Designing a nanobody against a glyoxalase, one substitution at a time

The target is a glyoxalase from Lactobacillales, and the sequence used here may be a single domain of it. Glyoxalases are best known for helping cells dispose of reactive aldehydes such as methylglyoxal.

Target sequence: MKKTEIAIFLTLNGKANEAIEFYQTLFNGDLLFKITNKEFKERMNPTIEIPKEEEAFISHSILMIGNLQLQIADNPVYPSMTFVEGTTMSFSVLTKNIGEAQTLYEDIVAYKDTVILQEPTTNEFADFYAIVKDPYGVIIQLTNEREADPSKKGNQ

The binder is a nanobody of 119 residues, a single antibody domain that reaches its target mainly through three loops, CDR1, CDR2 and CDR3. Residues in both proteins are numbered sequentially along the chain shown, not by an antibody numbering scheme.

Starting nanobody: QVQLVESGGGLVQAGGSLRLSCAASGYIRNVLAVGWYRQAPGKERELVAGIYVFGNKEYYADSVKGRFTISRDNAKNTVYLQMNSLKPEDTAVYYCAALGVEEDLLTYWGQGTQVTVSS

Modelled complex:
Amino acid sequence: MKKTEIAIFLTLNGKANEAIEFYQTLFNGDLLFKITNKEFKERMNPTIEIPKEEEAFISHSILMIGNLQLQIADNPVYPSMTFVEGTTMSFSVLTKNIGEAQTLYEDIVAYKDTVILQEPTTNEFADFYAIVKDPYGVIIQLTNEREADPSKKGNQ
Amino acid sequence: QVQLVESGGGLVQAGGSLRLSCAASGYIRNVLAVGWYRQAPGKERELVAGIYVFGNKEYYADSVKGRFTISRDNAKNTVYLQMNSLKPEDTAVYYCAALGVEEDLLTYWGQGTQVTVSS
């Protein structure tokens, strides 16, 4: 029996192709595949009608970031809901060192539509901590965690 | 190499029922869609019923709506087509197919199973 796994699925409103390139570049991802609505129609059901303006929309894609699957599409899986950007979910990006975190931060904030929610700071748990909302509405927490201090283990 | 294998075809009288099964010999990573197609003599292959994995959305050709039901059993890695109220017009070779990824995005096809509906 195969173990249950979790992946992240991003539903974007026509921006999926741009977002795939953005995350692939940002995280040095490995694009397994992407398929447009037109290509999906041609392979599975050529008789369905797709509005011309939606033919290039991304029906399915999988971008590997390390072992994590990031699935990105313009195809809504909950069509009765209005598309909105939310705060419930975010990417928690755990970097190997502060330099990586700083570089990622600078790369993301260079985009005009990025919103800075928390500028880089130090806190109890991290030597680098920042929060941005990227151009595609995804909240990203950039973190370089501090090694745990054994002398504080019993007081927390 | 993954293979799809259909079963459950045969001869049945009009108004009868059949249940087709499609089993995969191995694991297809990241299956996007599965479906049943049919091809009658002299006609092109057509999609009869499908499941689009995201949203678990089912599709049925107009000619079979209300009579056919597609389903799957993920534990058995099997897709079914329940065919009720069969008509002579449903006579065809039925193929199961899956769209998924090994190294590249591929469509996997079964060998087909004959369904014959007599008057």

The site on the target is largely greasy, with polar groups around and within it. Target strands supply Phe9, Phe33, Ile35 and Ile62, along with the polar His60 and Gln71. A helix adds Phe40, Arg43 and Met44, and nearby loops contribute Asn45, Pro46 and Val77.

The starting nanobody meets this surface with all three CDRs. From CDR1, its Leu32 rests against target Phe33 and His60, and its Tyr27 hydrogen-bonds to target Lys2. From CDR2, its Tyr52 covers target Phe40, while its Phe54 touches target Phe9, His60 and Gln71. From CDR3, its Leu99, Val101 and Leu105 add hydrophobic contacts.

Structures and binding verdicts alike are computed, not measured, so whether any of these designs really binds is unknown. Each design below is compared with the parent, the best design so far, and replaces it only if it is predicted to bind better.

Design 1. For the variant with histidine in place of Phe54, in CDR2, affinity for the target is predicted to stay level with the parent. Phe54 touches target Phe9, His60 and Gln71; the histidine keeps the first two and loses Gln71. Histidine is still an aromatic ring, which may be why so little changes. The parent is kept.

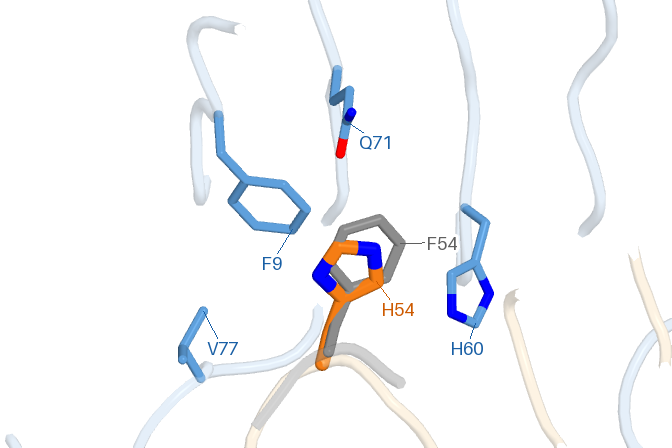
Histidine in place of Phe54 (orange, with the old side chain in gray), near target residues Phe9, His60, Gln71 and Val77 (blue). These views use one predicted model apiece and draw its polar contacts as dashes; the text follows the consensus of the predictions, so the two can differ.

Design 2. The binder bearing glycine in place of Leu106, in CDR3, is predicted to underperform the parent. Leu106 makes only slight contact with target Arg43, and the model no longer places the glycine reliably at the interface. So small a contact doesn't explain the drop. Losing the whole side chain may unsettle the loop, but that is an inference. The parent stays.

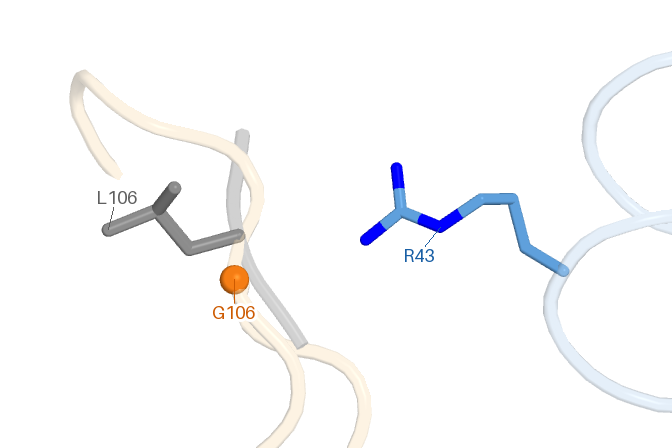
Glycine in place of Leu106, near target Arg43.

Design 3. Phenylalanine in place of Tyr27, in CDR1, when placed in the parent, is predicted to leave binding where it is. Tyr27 packs against target Lys2 and hydrogen-bonds to it; phenylalanine, without the hydroxyl, only grazes that lysine. Elsewhere, the binder's Asn30 loses a hydrogen bond to target Gln69, and its Tyr37 no longer packs on target Met44. The level result suggests that the Lys2 bond contributes little. The parent is unchanged.

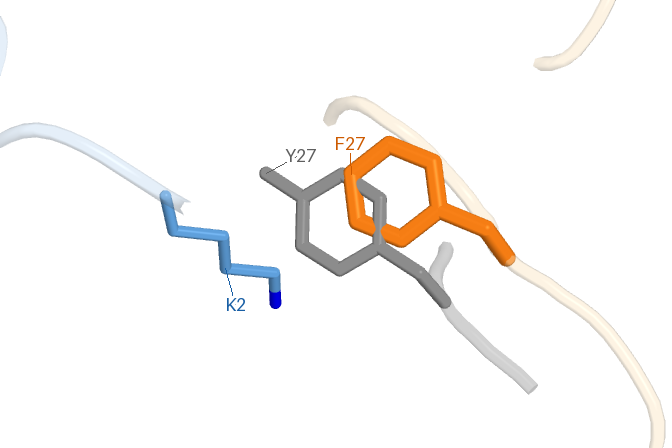
Phenylalanine in place of Tyr27, near target Lys2.

Design 4. Variant with tryptophan in place of Leu32, in CDR1: the binder is likely much looser than the parent, by prediction. Leu32 sits against target Phe33 and His60, whereas the tryptophan has no dependable modelled position there. Tryptophan is hydrophobic too, so size is the likelier problem: the space that holds a leucine may not admit so bulky a side chain. The parent carries on.

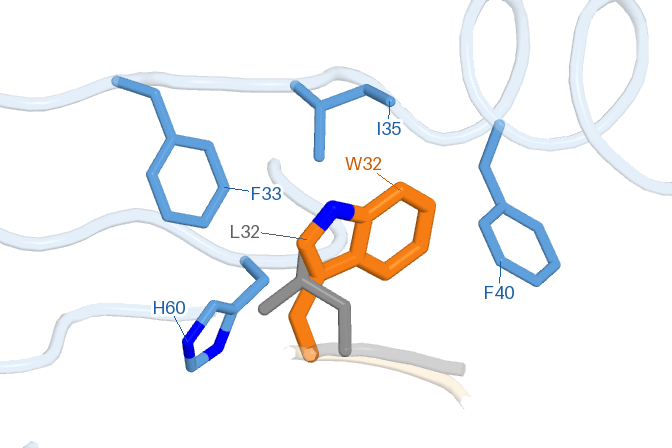
Tryptophan in place of Leu32, near target Phe33, Ile35, Phe40 and His60.

Design 5. For the variant with alanine in place of Phe54, affinity is predicted to stay level with the parent. This substitution removes nearly the whole side chain, and the contacts with target Phe9, His60 and Gln71 shrink to a light touch on His60. Together with the histidine result, this suggests that Phe54 adds little in this parent, despite its contacts. The parent is retained.

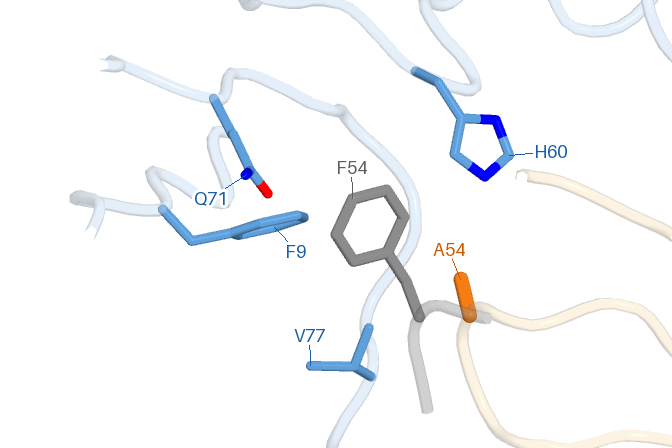
Alanine in place of Phe54, near target Phe9, His60, Gln71 and Val77.

Design 6. The binder bearing valine in place of Gly55, in CDR2, is predicted to perform like the parent. Gly55 just brushes target Val77, and the valine packs properly against it. Meanwhile the neighboring Phe54 gives up its contact with target Gln71. One small hydrophobic contact gained at the edge, with another contact lost beside it, may add up to no net change. The parent remains.

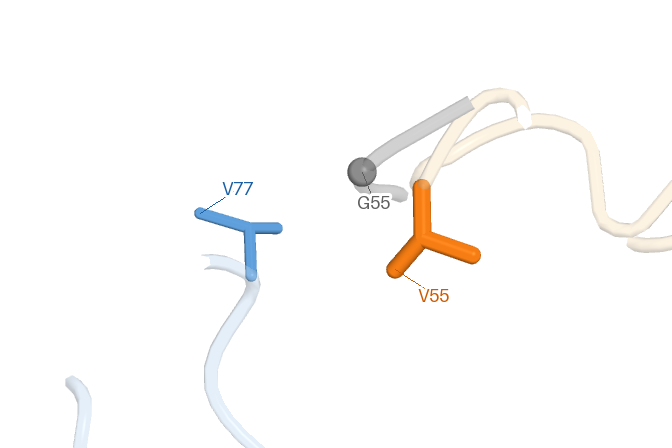
Valine in place of Gly55, near target Val77.

Design 7. Glutamate in place of Leu105, in CDR3, when placed in the parent, is predicted to shift binding strongly and unfavorably. Leu105 packs on target Phe33 and Ile35, and its backbone hydrogen-bonds to target Arg43. The model finds no reliable placement for the glutamate. A negative charge is a poor match for two hydrophobic residues, which probably outweighs any attraction to the nearby arginine. The parent stands.

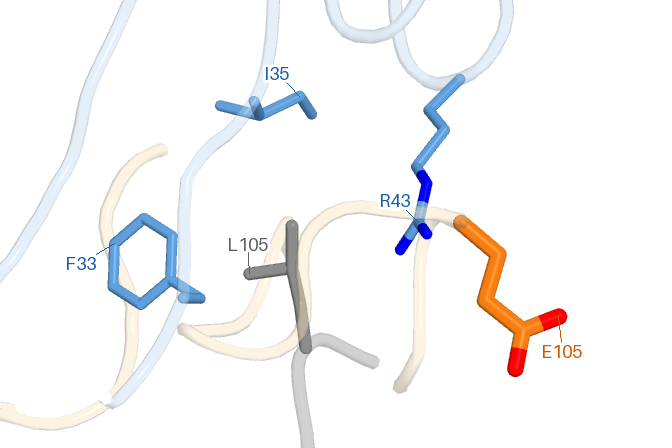
Glutamate in place of Leu105, laid onto the pose of the earlier design, near target Phe33, Ile35 and Arg43.

Design 8. Variant with phenylalanine in place of Leu32: the binder is likely looser than the parent, by prediction. As with tryptophan, the contacts to target Phe33 and His60 are not reliably reproduced. The predicted loss is plain, though smaller than tryptophan's. Both replacements are larger than leucine and aromatic, which fits the idea of a space with little room to spare. The parent is kept.

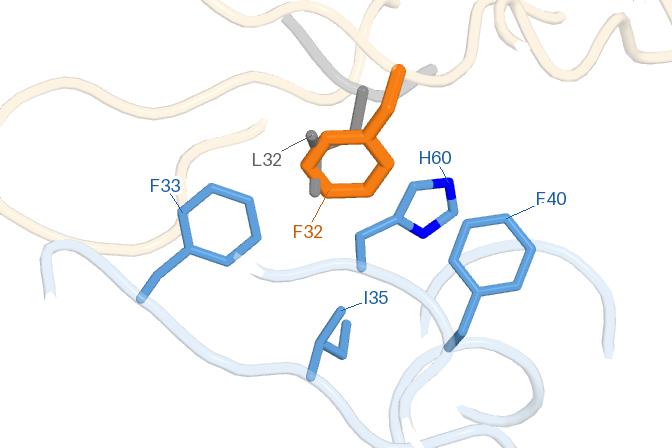
Phenylalanine in place of Leu32, near target Phe33, Ile35, Phe40 and His60.

Design 9. For the variant with valine in place of Leu106, affinity is predicted to fall below the parent. Valine is hydrophobic like leucine but shorter, and the model can't place it with confidence. The slight touch on target Arg43 is again too small to account for the result. Since glycine is also smaller than leucine, position 106 may need leucine's full size, perhaps to support the loop. The parent stays.

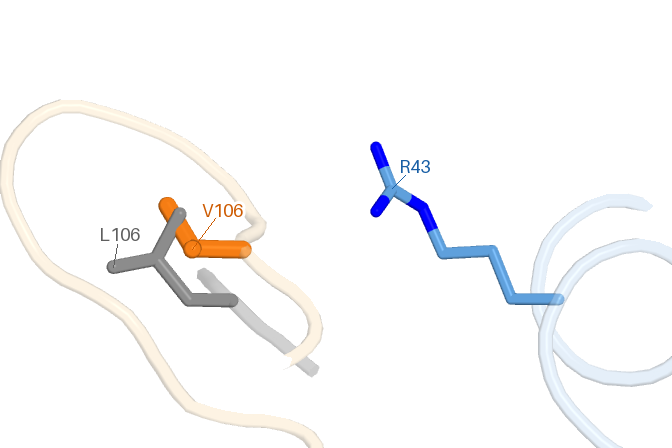
Valine in place of Leu106, near target Arg43.

Design 10. The binder bearing aspartate in place of Tyr52, in CDR2, is predicted to outperform the parent. Tyr52 packs on target Phe40; the aspartate keeps that contact and adds a hydrogen bond to target His60. Around it, the binder's Thr107 gains a hydrogen bond to target Arg43, and its Leu47 moves from target Asn45 to Pro46. Two contacts disappear, Asn30 with Gln69 and Tyr37 with Met44. A small acidic group beside a histidine is a sensible polar pairing and may explain the gain. This design becomes the parent.

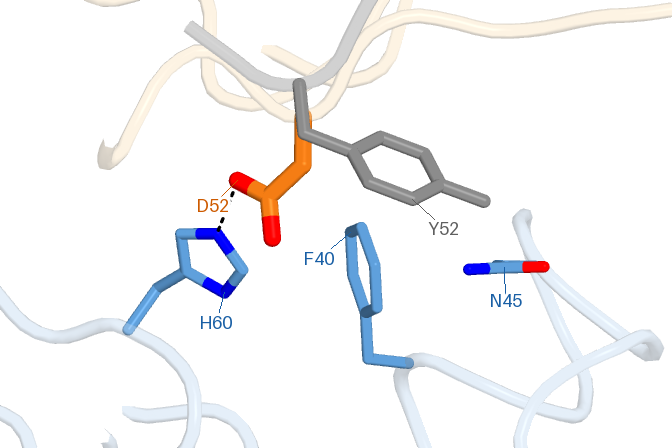
Aspartate in place of Tyr52, near target Phe40, Asn45 and His60.

Design 11. Tyrosine in place of Phe54, when placed in the new parent, is predicted to leave binding where it is. Phe54 now touches target Phe9, His60, Gln71 and Ala73, and the tyrosine keeps only Phe9 and His60. The two side chains differ by a single hydroxyl, and position 54 has already tolerated larger changes. The parent with Asp52 carries on.

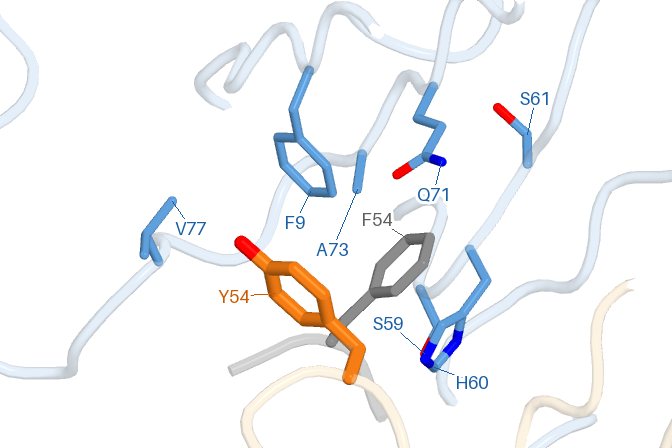
Tyrosine in place of Phe54, near target Phe9, Ser59, His60, Ser61, Gln71, Ala73 and Val77.

Design 12. Variant with phenylalanine in place of Asn30, in CDR1: the binder is likely tighter than the parent, by prediction. Asn30 packs only on target Ile62. The phenylalanine keeps that contact and adds target Leu32 and Gln69, while the binder's neighboring Arg29 also comes to rest on target Leu32. A large hydrophobic ring suits a patch containing leucine and isoleucine better than a polar amide does, which is the likely reason. This design becomes the parent.

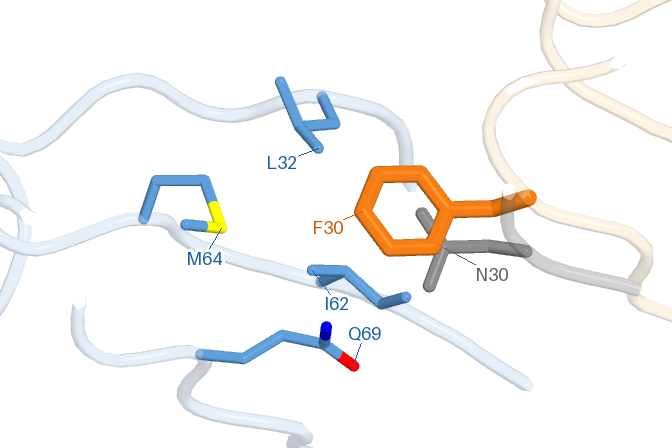
Phenylalanine in place of Asn30, near target Leu32, Ile62, Met64 and Gln69.

Design 13. For the variant with asparagine in place of Thr107, in CDR3, affinity is predicted to stay level with the parent. Thr107 hydrogen-bonds to target Arg43. The asparagine does the same and adds a bond to that residue's backbone, while the binder's Leu99 gains contact with Arg43. More contacts bring no predicted benefit here, and the model gives no clear reason why. The parent, with Phe30 and Asp52, is unchanged.

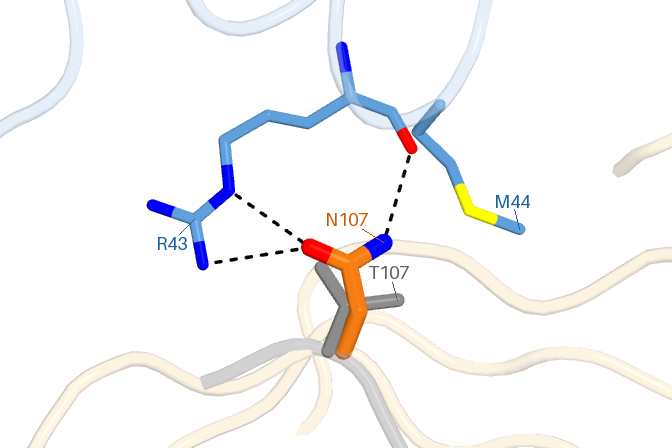
Asparagine in place of Thr107, near target Arg43 and Met44.

Design 14. The binder bearing proline in place of Asp52 is predicted to underperform the parent. Asp52 packs on target Phe40 and hydrogen-bonds to target His60, and the proline holds on to neither. Nearby, Phe54 loses target Phe9 and Gln71, and Thr107 loses its bond to Arg43, though the binder's Tyr59 gains one to the backbone of Met44. Proline's side chain can't form hydrogen bonds, so the tie to His60 has no replacement. The parent is retained.

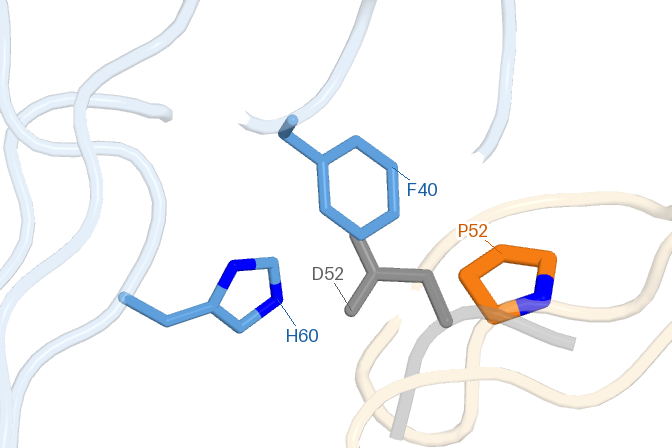
Proline in place of Asp52, near target Phe40 and His60.

Design 15. Tyrosine in place of Gly55, when placed in the parent, is predicted to shift binding favorably. Where Gly55 only brushes target Val77, the tyrosine packs on target Phe9 and His60 and hydrogen-bonds to the backbone of Ser59. Next to it, Phe54 gains target Phe33 and Ile62, while Phe30 trades Leu32 and Gln69 for Phe33. Tyrosine offers both an aromatic ring and a hydroxyl, so it can make greasy and polar contacts at once, which the smaller valine cannot. This design becomes the parent.

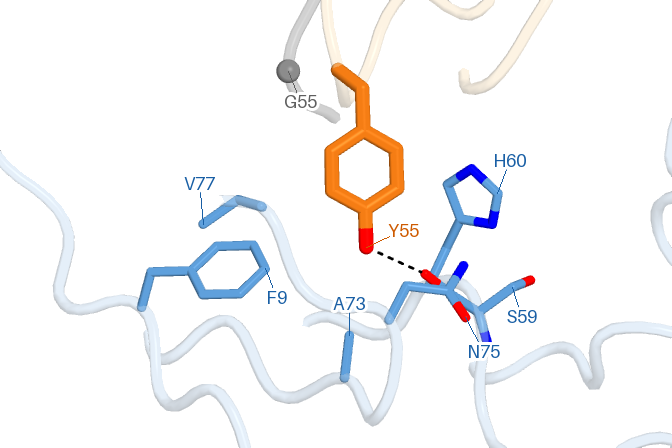
Tyrosine in place of Gly55, near target Phe9, Ser59, His60, Ala73, Asn75 and Val77.

Design 16. Variant with glutamate in place of Asp52: the binder is likely looser than the parent, by prediction. The charge is the same and the side chain is one carbon longer. Glutamate still packs on target Phe40, but its hydrogen bond goes to target Asn45 instead of His60. Several neighboring contacts also shift, including the loss of Tyr55 from Phe9. The result fits the view that the His60 contact matters and that the shorter acid suits it. The parent remains.

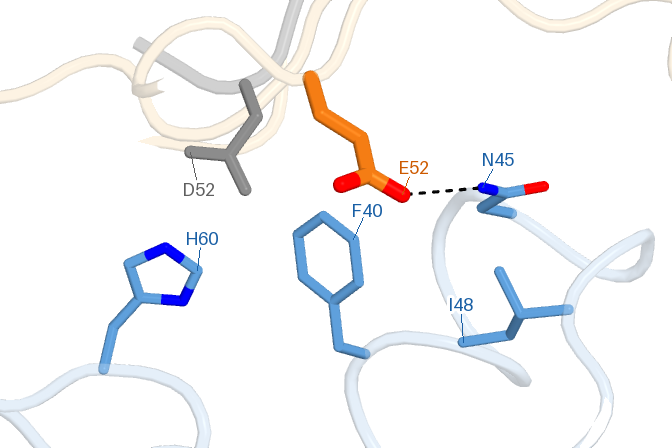
Glutamate in place of Asp52, near target Phe40, Asn45, Ile48 and His60.

Design 17. For the variant with tryptophan in place of Phe54, affinity is predicted to fall below the parent. The tryptophan touches the same five target residues as Phe54: Phe9, Phe33, His60, Ile62 and Gln71. Nearby, Phe30 swaps target Phe33 for Leu32 and Gln69, and Asp52 no longer packs on His60. The contacts at position 54 itself don't explain the drop; the extra bulk may disturb its neighbors. The parent stands.

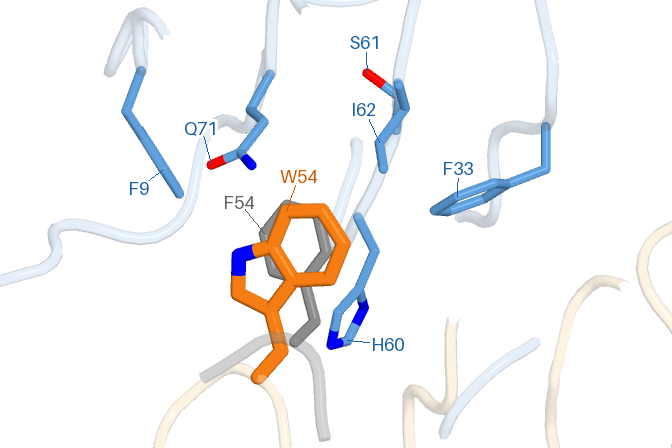
Tryptophan in place of Phe54, near target Phe9, Phe33, His60, Ser61, Ile62 and Gln71.

Design 18. The binder bearing tyrosine in place of Phe54, now alongside Tyr55, is predicted to perform like the parent. The tyrosine keeps all five target contacts, adds Ser61 and hydrogen-bonds to that residue's backbone. Even so, the added bond brings no predicted gain, much as at position 107. The parent is kept.

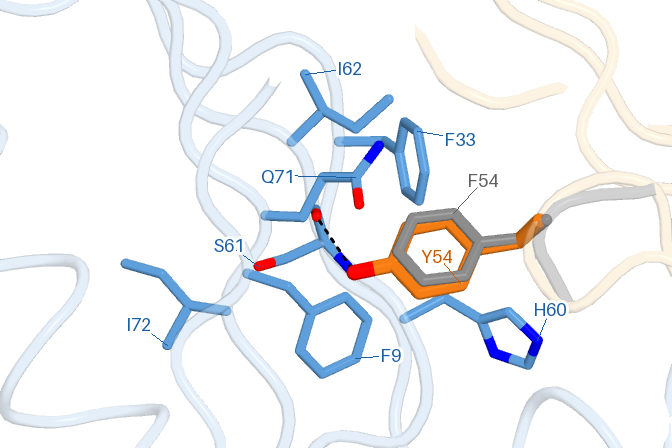
Tyrosine in place of Phe54, near target Phe9, Phe33, His60, Ser61, Ile62, Gln71 and Ile72.

The best design is therefore the one carrying three substitutions, phenylalanine at 30, aspartate at 52 and tyrosine at 55. It is predicted to bind far better than the starting nanobody, through an interface that is modelled with confidence.

Final nanobody: QVQLVESGGGLVQAGGSLRLSCAASGYIRFVLAVGWYRQAPGKERELVAGIDVFYNKEYYADSVKGRFTISRDNAKNTVYLQMNSLKPEDTAVYYCAALGVEEDLLTYWGQGTQVTVSS

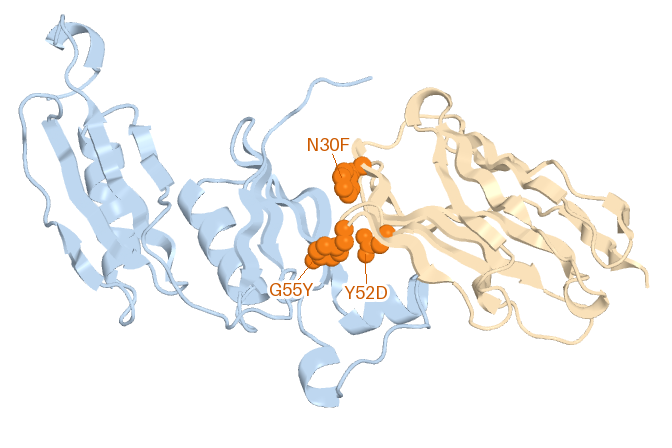
The whole final complex, with the target in pale blue, the binder in pale orange and the substituted side chains as orange spheres.

What the predictions favor for this target is a mostly hydrophobic binder surface with a few well-placed polar groups. In CDR1, position 32 needs a leucine, which sits among target Phe33, Phe40 and His60; the larger aromatics tried there are both predicted to weaken binding. Position 30 does better with phenylalanine than with asparagine, against target Phe33 and Ile62, though no other side chain is tested there.

In CDR2, position 52 wants a short acidic side chain that can reach target His60. Proline loses that link, glutamate turns to Asn45, and both are predicted to do worse than aspartate. Position 55 rewards tyrosine, which meets Phe9, His60 and the backbone of Ser59, whereas valine brings no gain in an earlier parent. Position 54 is forgiving: histidine and alanine are level in the starting design, and tyrosine is level in two later parents. Tryptophan is the exception, tested only once Tyr55 is present.

In CDR3, position 105 needs a hydrophobic side chain against target Phe33 and Ile35, and a negative charge there is predicted to be very costly. Position 106 should stay leucine, even though its contacts don't show why. Threonine and asparagine serve equally well at 107, as tyrosine and phenylalanine do at 27.

Two habits are worth avoiding with this target: putting extra bulk where a leucine already fits, and assuming that another hydrogen bond must help. In these predictions, what a contact touches matters more than how many contacts there are.